Nanobody mutations against a Prevotella amnii SprT-like protein

The target is the SprT-like domain-containing protein of Prevotella amnii.

Target sequence: MIASVSYIEESFKKYNHQIFDDCLPIPVIKLSRAKTRLGQMAYKRKVRLGHIEYYDFRISISTAYDLLQDALDDVIIHEMIHYYIAYKGIRDSSAHGKIFRSLMSVVNTRHGRHVSVSVKQRNLKEMVEP

Starting nanobody, numbered sequentially rather than by an antibody scheme: QVQLQESGGGLVQAGGSLRLSCAASGSIIIIYDTGWYRQAPGKQRELLASITVFGRTDYADSVKDRFTISRDNAKNTVYLQINSLKPEDTAVYYCNSGARLSDGSTNDYWGQGTQVTVSS

Predicted starting complex, target first:
């Protein structure tokens, strides 16, 4: 399947309920043509009254590949973990640091997902429609 | 040994409020699902409120309108706001949580408890 905005939004709502306990507001959802990055979570920050405020959260999903549904869903969930960390103001050691990996482990174990830190060329072959 | 530490208990007049904290030690990367319990002398420990790692809350009917559980994952801390306190709320309050340590291991921990005493 090739990602569409409506599919990503529906999947976001489903996994927000099933995995993230409805804690994430729907972000701005975008499509990309990126071949190396399957998904991206982005946001803006500003300093206001002595504290940092995060806003304008965006999730972008690549349309470059015809992915298996489960593989596309795992990409969406991967970006939702990034979104959670940023939305809650959690400081991690890096983009895929100890917090990200801990939450990824919980998601995979509790919900039978296969979220990973990165997509390798070998893993991409397993993720696309035959 | 890495532990959970409750704080915020004390003596309070009936109708008053307290905010209890359950703070993870620095070697804990993250606390997962967390529950607040209490135990009065001669009674069984009872679950009052729980919060998932992502923030879904659940409450015992006996406290649903008076207690609020919350979490701040940036501080690795879970809170219990206890309002409209009654003498029957007098107990030791405990937190329990799963946690991931810096060495990658996952365990469940209990705090040592904090005393709440409500005078009339």

All structures and binding outcomes here are a model's predictions, not measurements.

Mutant 1. S102D leaves the predicted chance of binding about level with the reference, the best design so far, which is initially the starting nanobody. Serine and aspartate alike only graze target K98 from this CDR3 position, and the added charge forms no salt bridge. S102D is dropped.

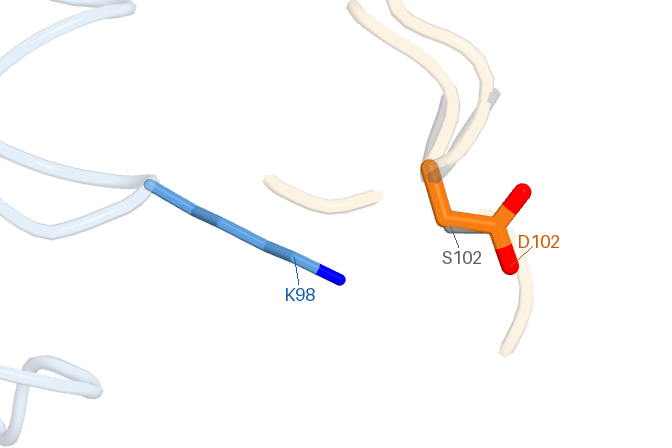
Binder S102D near target K98, with the old side chain gray, the new one orange and target residues blue, as in all close-ups. The close-ups each come from a single predicted structure, whose polar contacts are dashed; some don't hold up in repeat predictions, and the text doesn't count them.

Mutant 2. With I30T, the model finds binding much less likely. In CDR1, I30 rests against target L103, whereas the mutant has no reliable placement. The smaller, more polar threonine may suit these greasy surroundings poorly. I30 stays.

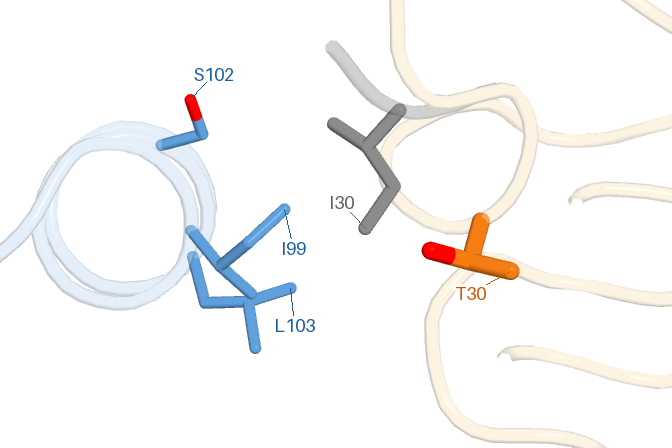
I30T superimposed on the reference pose, with target I99, S102 and L103.

Mutant 3. D33T makes predicted binding far less likely. D33 in CDR1 forms a salt bridge with target R110, and with threonine the model cannot settle on a complex. Losing that charge pair is the probable cause, and D33 is retained.

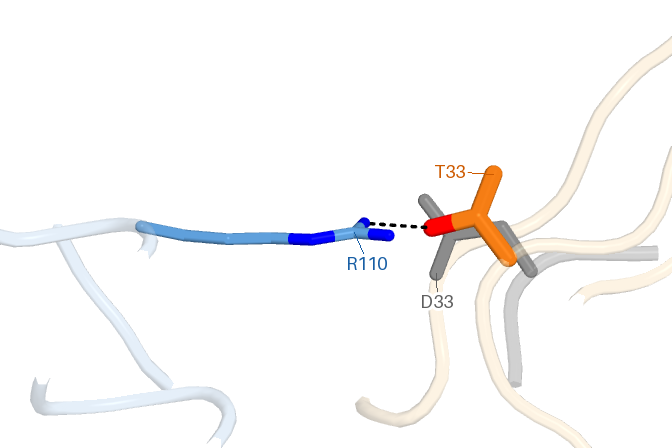
D33T beside target R110.

Mutant 4. I29Q is much less likely to bind, by the model, and has no dependable pose. In CDR1, I29 lies against target K98 and I99. A polar amide is presumably a poor partner for isoleucine and the hydrocarbon stem of lysine. The reference is unchanged.

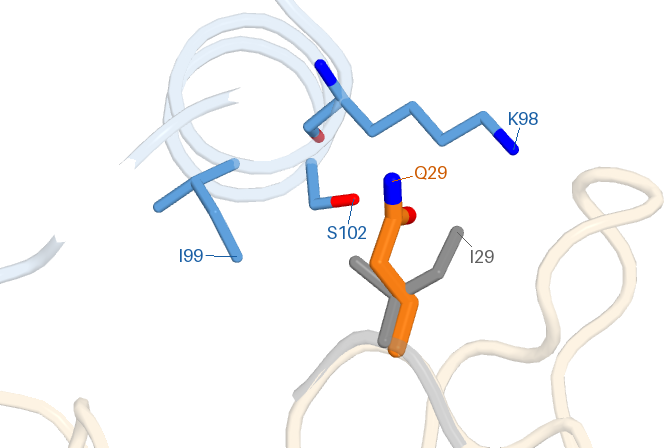
I29Q overlaid on the reference pose, with target K98, I99 and S102.

Mutant 5. I29E with F54W lowers the modelled likelihood of binding. E29 gives up the isoleucine's packing and only skims target K98 and S102, while binder I30 gains contact with that serine. In CDR2, W54 keeps the phenylalanine's partners, target I19, F20, D21, Y84, L103 and V107, and adds a hydrogen bond to the I19 backbone. The loss at 29 is a plausible culprit, but the mutations are not separated, and both are discarded.

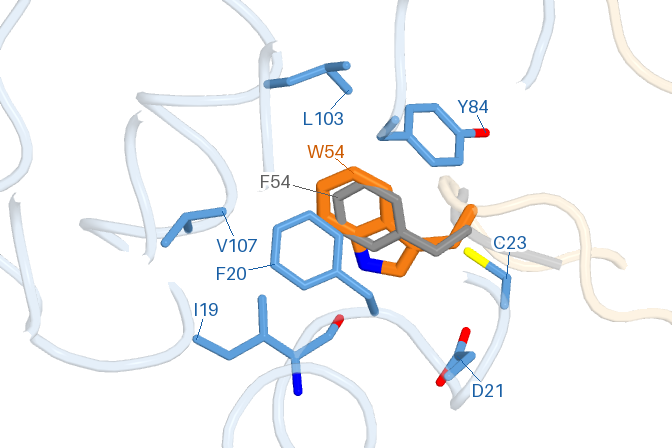
F54W among target I19, F20, D21, C23, Y84, L103 and V107.

Mutant 6. V53L plus R100K is more likely to bind, by the model. L53 in CDR2 preserves the backbone hydrogen bond to target Y84 and reaches L103, which binder I30 stops contacting. In CDR3, K100 only brushes target S102, losing the arginine's hydrogen bond and packing there. The longer leucine may cover the hydrophobic surface better, though neither mutation is tested alone. This becomes the reference.

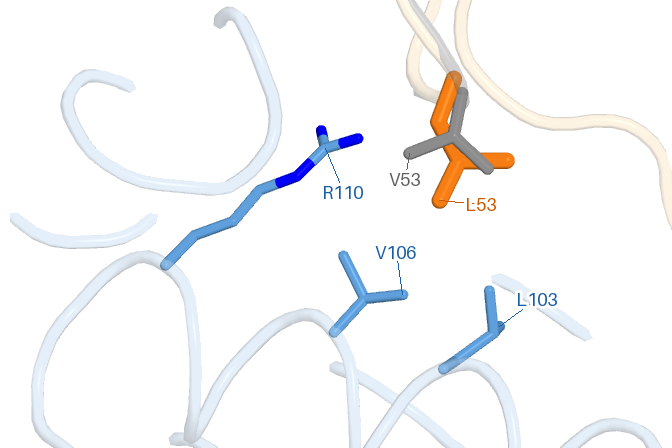
V53L with target L103, V106 and R110.

Mutant 7. Y32L raises the predicted likelihood of binding. Both residues lean on target V106 from CDR1, so the contact changes lie elsewhere: framework A74 meets target I90, and binder K100 packs against target S102 and hydrogen-bonds to S105. The smaller leucine may let the nanobody settle closer. Y32L joins the reference.

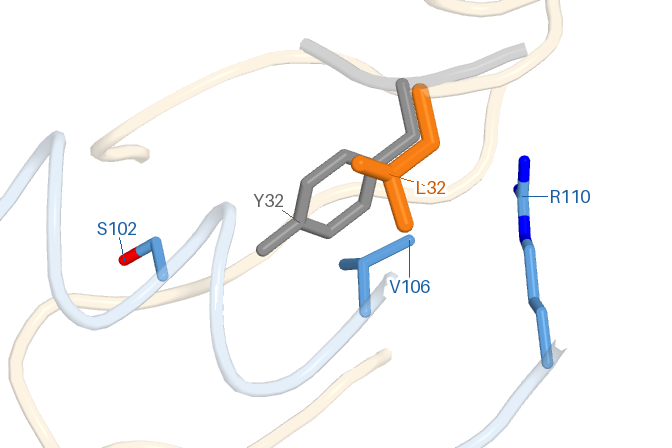
Y32L with target S102, V106 and R110.

Mutant 8. Combining G55R and R56K leaves binding far less likely in the model, with no trustworthy pose. In the reference CDR2, G55 sits at the edge of target D21, while R56 lies against it and forms a salt bridge. Arginine may crowd position 55, or lysine may hold D21 less well. Neither is kept.

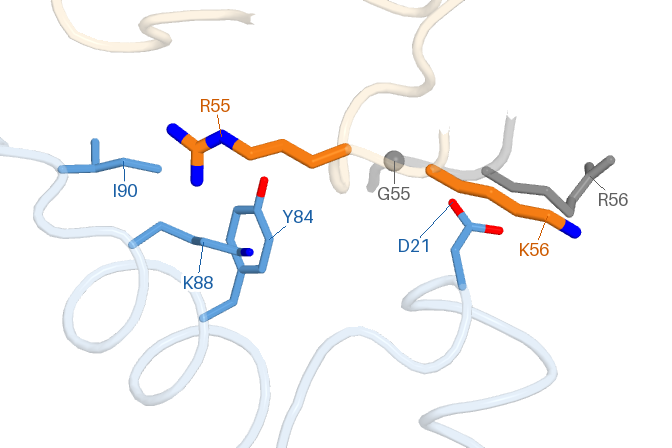
G55R and R56K with target D21, Y84, K88 and I90.

Mutant 9. I29V with F54S sharply reduces the predicted chance of binding, and the complex becomes uncertain. Valine shortens the side chain facing target K98 and I99. Serine removes the ring that lies among target I19, F20, D21, Y84 and L103, a much greater loss of nonpolar surface. The pair is dropped.

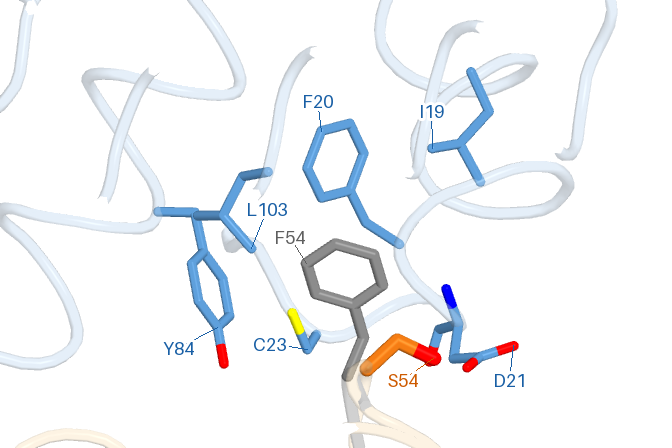
F54S superimposed on the reference pose, with target I19, F20, D21, C23, Y84 and L103.

Mutant 10. I29V alone is about as likely to bind as the reference, by the model. Valine keeps the contacts with target K98 and I99, so a smaller branched hydrophobe seems sufficient. This points to F54S as the main problem in mutant 9. I29 stays.

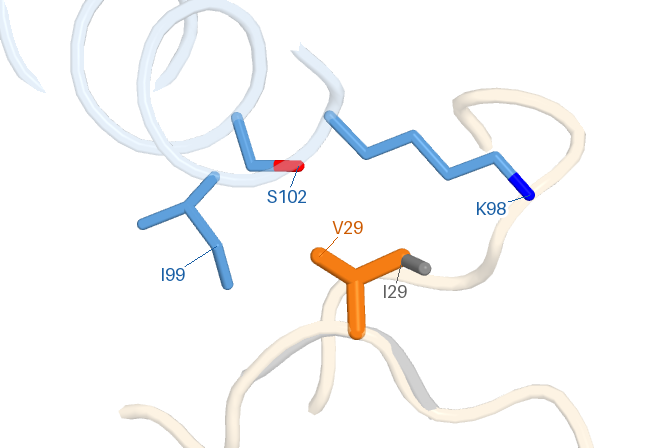
I29V with target K98, I99 and S102.

Mutant 11. For binder S102N, the predicted chance of binding hardly moves. A glancing contact with target K98 becomes a backbone hydrogen bond, while binder F54 loses contact with target L103. As with aspartate, the position appears tolerant but offers no gain, so serine remains.

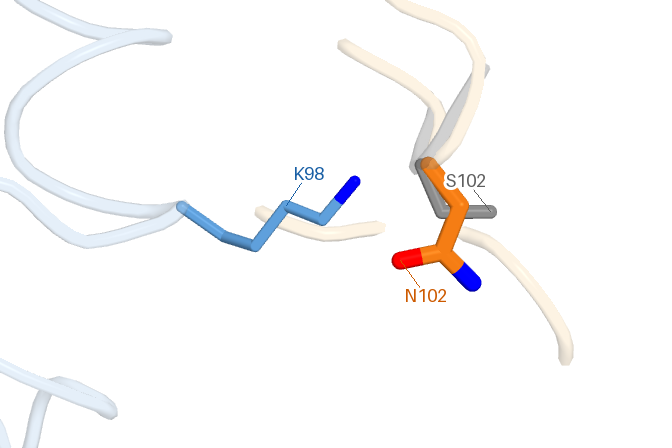
Binder S102N beside target K98.

Mutant 12. D33W with F54K is far less likely to bind, according to the model, which finds no convincing placement. Tryptophan cannot replace the salt bridge to target R110, and lysine puts a charge where F54 meets the largely hydrophobic patch around target I19, F20 and L103. Either could explain the drop, and both are discarded.

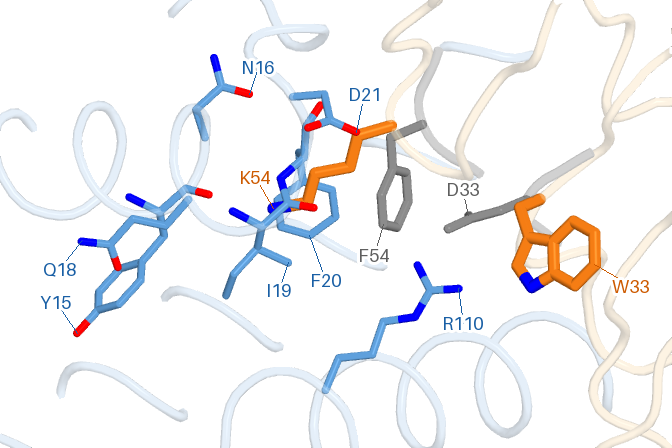
F54K and D33W overlaid on the reference pose, with target Y15, N16, Q18, I19, F20, D21 and R110.

Mutant 13. T52R makes the nanobody more likely to bind, by the model. In CDR2, the threonine's hydrogen bond to target D21 becomes a salt bridge, and binder R56 gains a backbone hydrogen bond to the same residue. A long, positive side chain appears well matched to this acidic loop. T52R is carried into the reference.

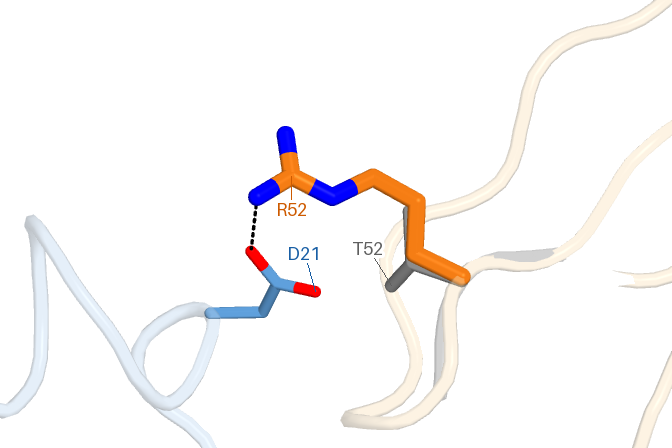
T52R beside target D21.

Mutant 14. With I29Y and R56P, the modelled likelihood of binding falls steeply. Y29 contacts and hydrogen-bonds to target K98 but loses I99. P56 still lies against target D21, yet lacks the backbone hydrogen bond, consistent with proline having no amide hydrogen. Binder F54 also loses target D21, and binder K100 loses target V106. The blame cannot be divided, and neither mutation is kept.

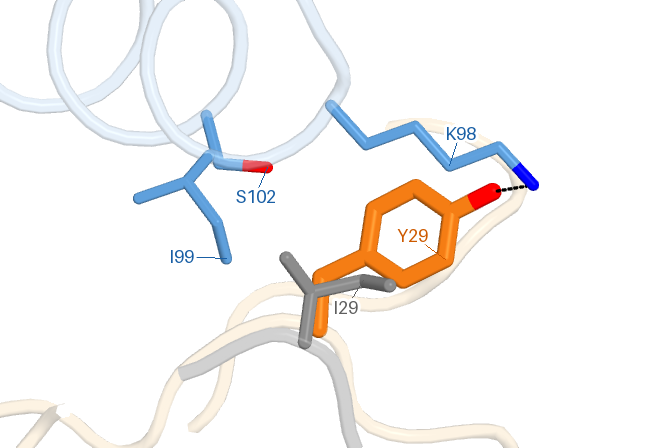
I29Y with target K98, I99 and S102.

Mutant 15. L53F is less likely to bind, by the model. The ring keeps target L103 and adds Y84, while binder I30 regains L103 and binder R52 packs against target D21. However, binder F54 loses L103 and framework A74 loses target I90. The extra bulk may displace these neighbours, outweighing the new contacts. L53 stays.

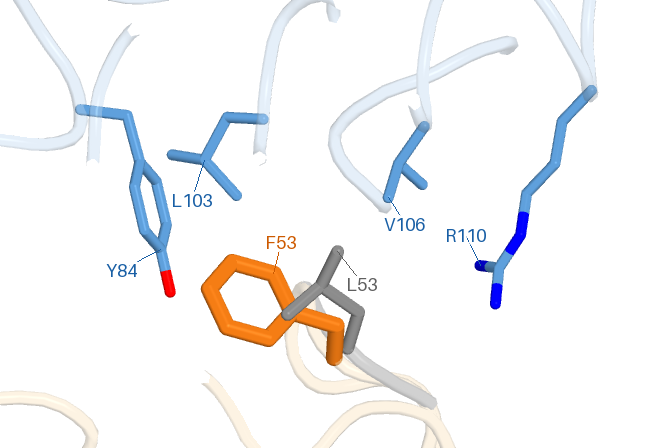
L53F with target Y84, L103, V106 and R110.

Mutant 16. F54L makes predicted binding much less likely and leaves the pose unresolved. Phenylalanine spans target I19, F20, D21, Y84, L103 and V107. Leucine is also hydrophobic, so this patch seems to need the size or flat shape of an aromatic ring. F54 is retained.

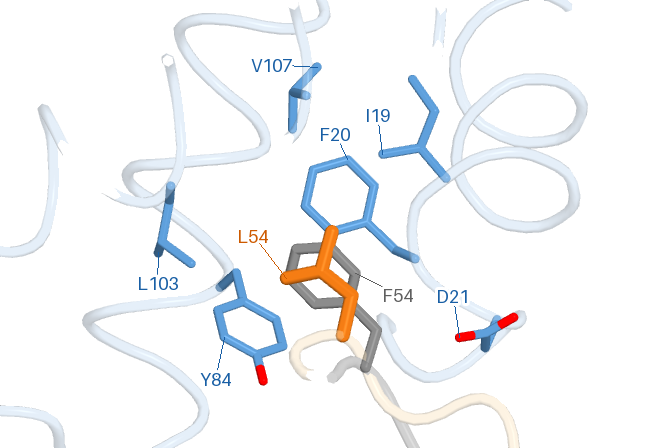
F54L among target I19, F20, D21, Y84, L103 and V107.

Mutant 17. For R52H with G55A, the model rates binding far less likely. The shorter, mostly neutral histidine loses the salt bridge and only grazes target D21. Position 55 stays marginal to D21, though alanine could strain a turn that favors glycine. Their effects are not separated, and the reference stands.

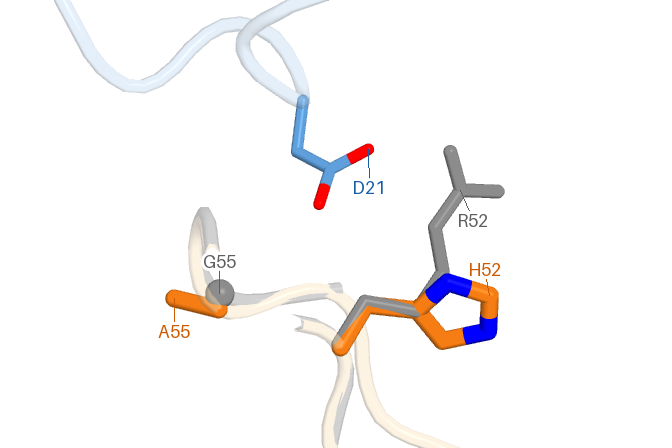
R52H and G55A beside target D21.

The best design overall is mutant 13, carrying Y32L, T52R, V53L and R100K. By the model, it is much more likely to bind than the starting nanobody, and its interface is confidently predicted.

Final sequence: QVQLQESGGGLVQAGGSLRLSCAASGSIIIILDTGWYRQAPGKQRELLASIRLFGRTDYADSVKDRFTISRDNAKNTVYLQINSLKPEDTAVYYCNSGAKLSDGSTNDYWGQGTQVTVSS

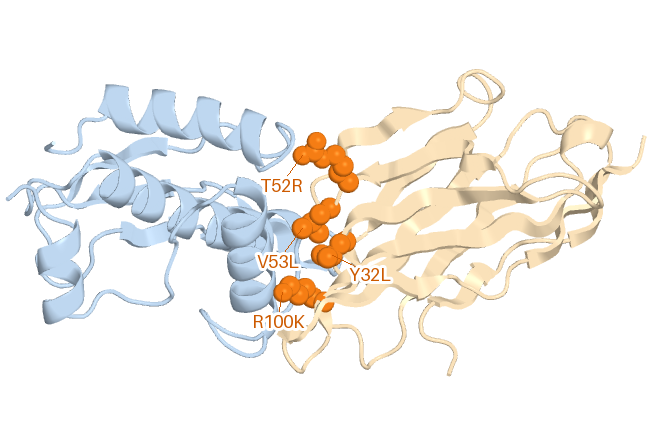
The final complex, with the target pale blue, the binder pale orange and side chains that differ from the start as orange spheres.

For this target, the predictions favor a hydrophobic core with charge pairs alongside. Binder F54 fills the patch around target I19, F20, Y84, L103 and V107, with L53 against L103 and L32 against V106. Isoleucine or valine at 29 covers target K98 and I99. Binder D33 pairs with target R110, and binder R52 with target D21, supported by R56. Framework N73 hydrogen-bonds to target Y84 and, with A74, meets I90, while binder K100 contacts target S102, S105 and V106. Binder position 102 tolerates the small polar residues tried.

The predictions disfavor shrinking F54, enlarging L53 to phenylalanine, removing the charge at 33, and placing glutamine at 29 or threonine at 30, even though I30 has no direct packing role in the final interface. G55 and R56 are best left alone, although their replacements are tested only in combination.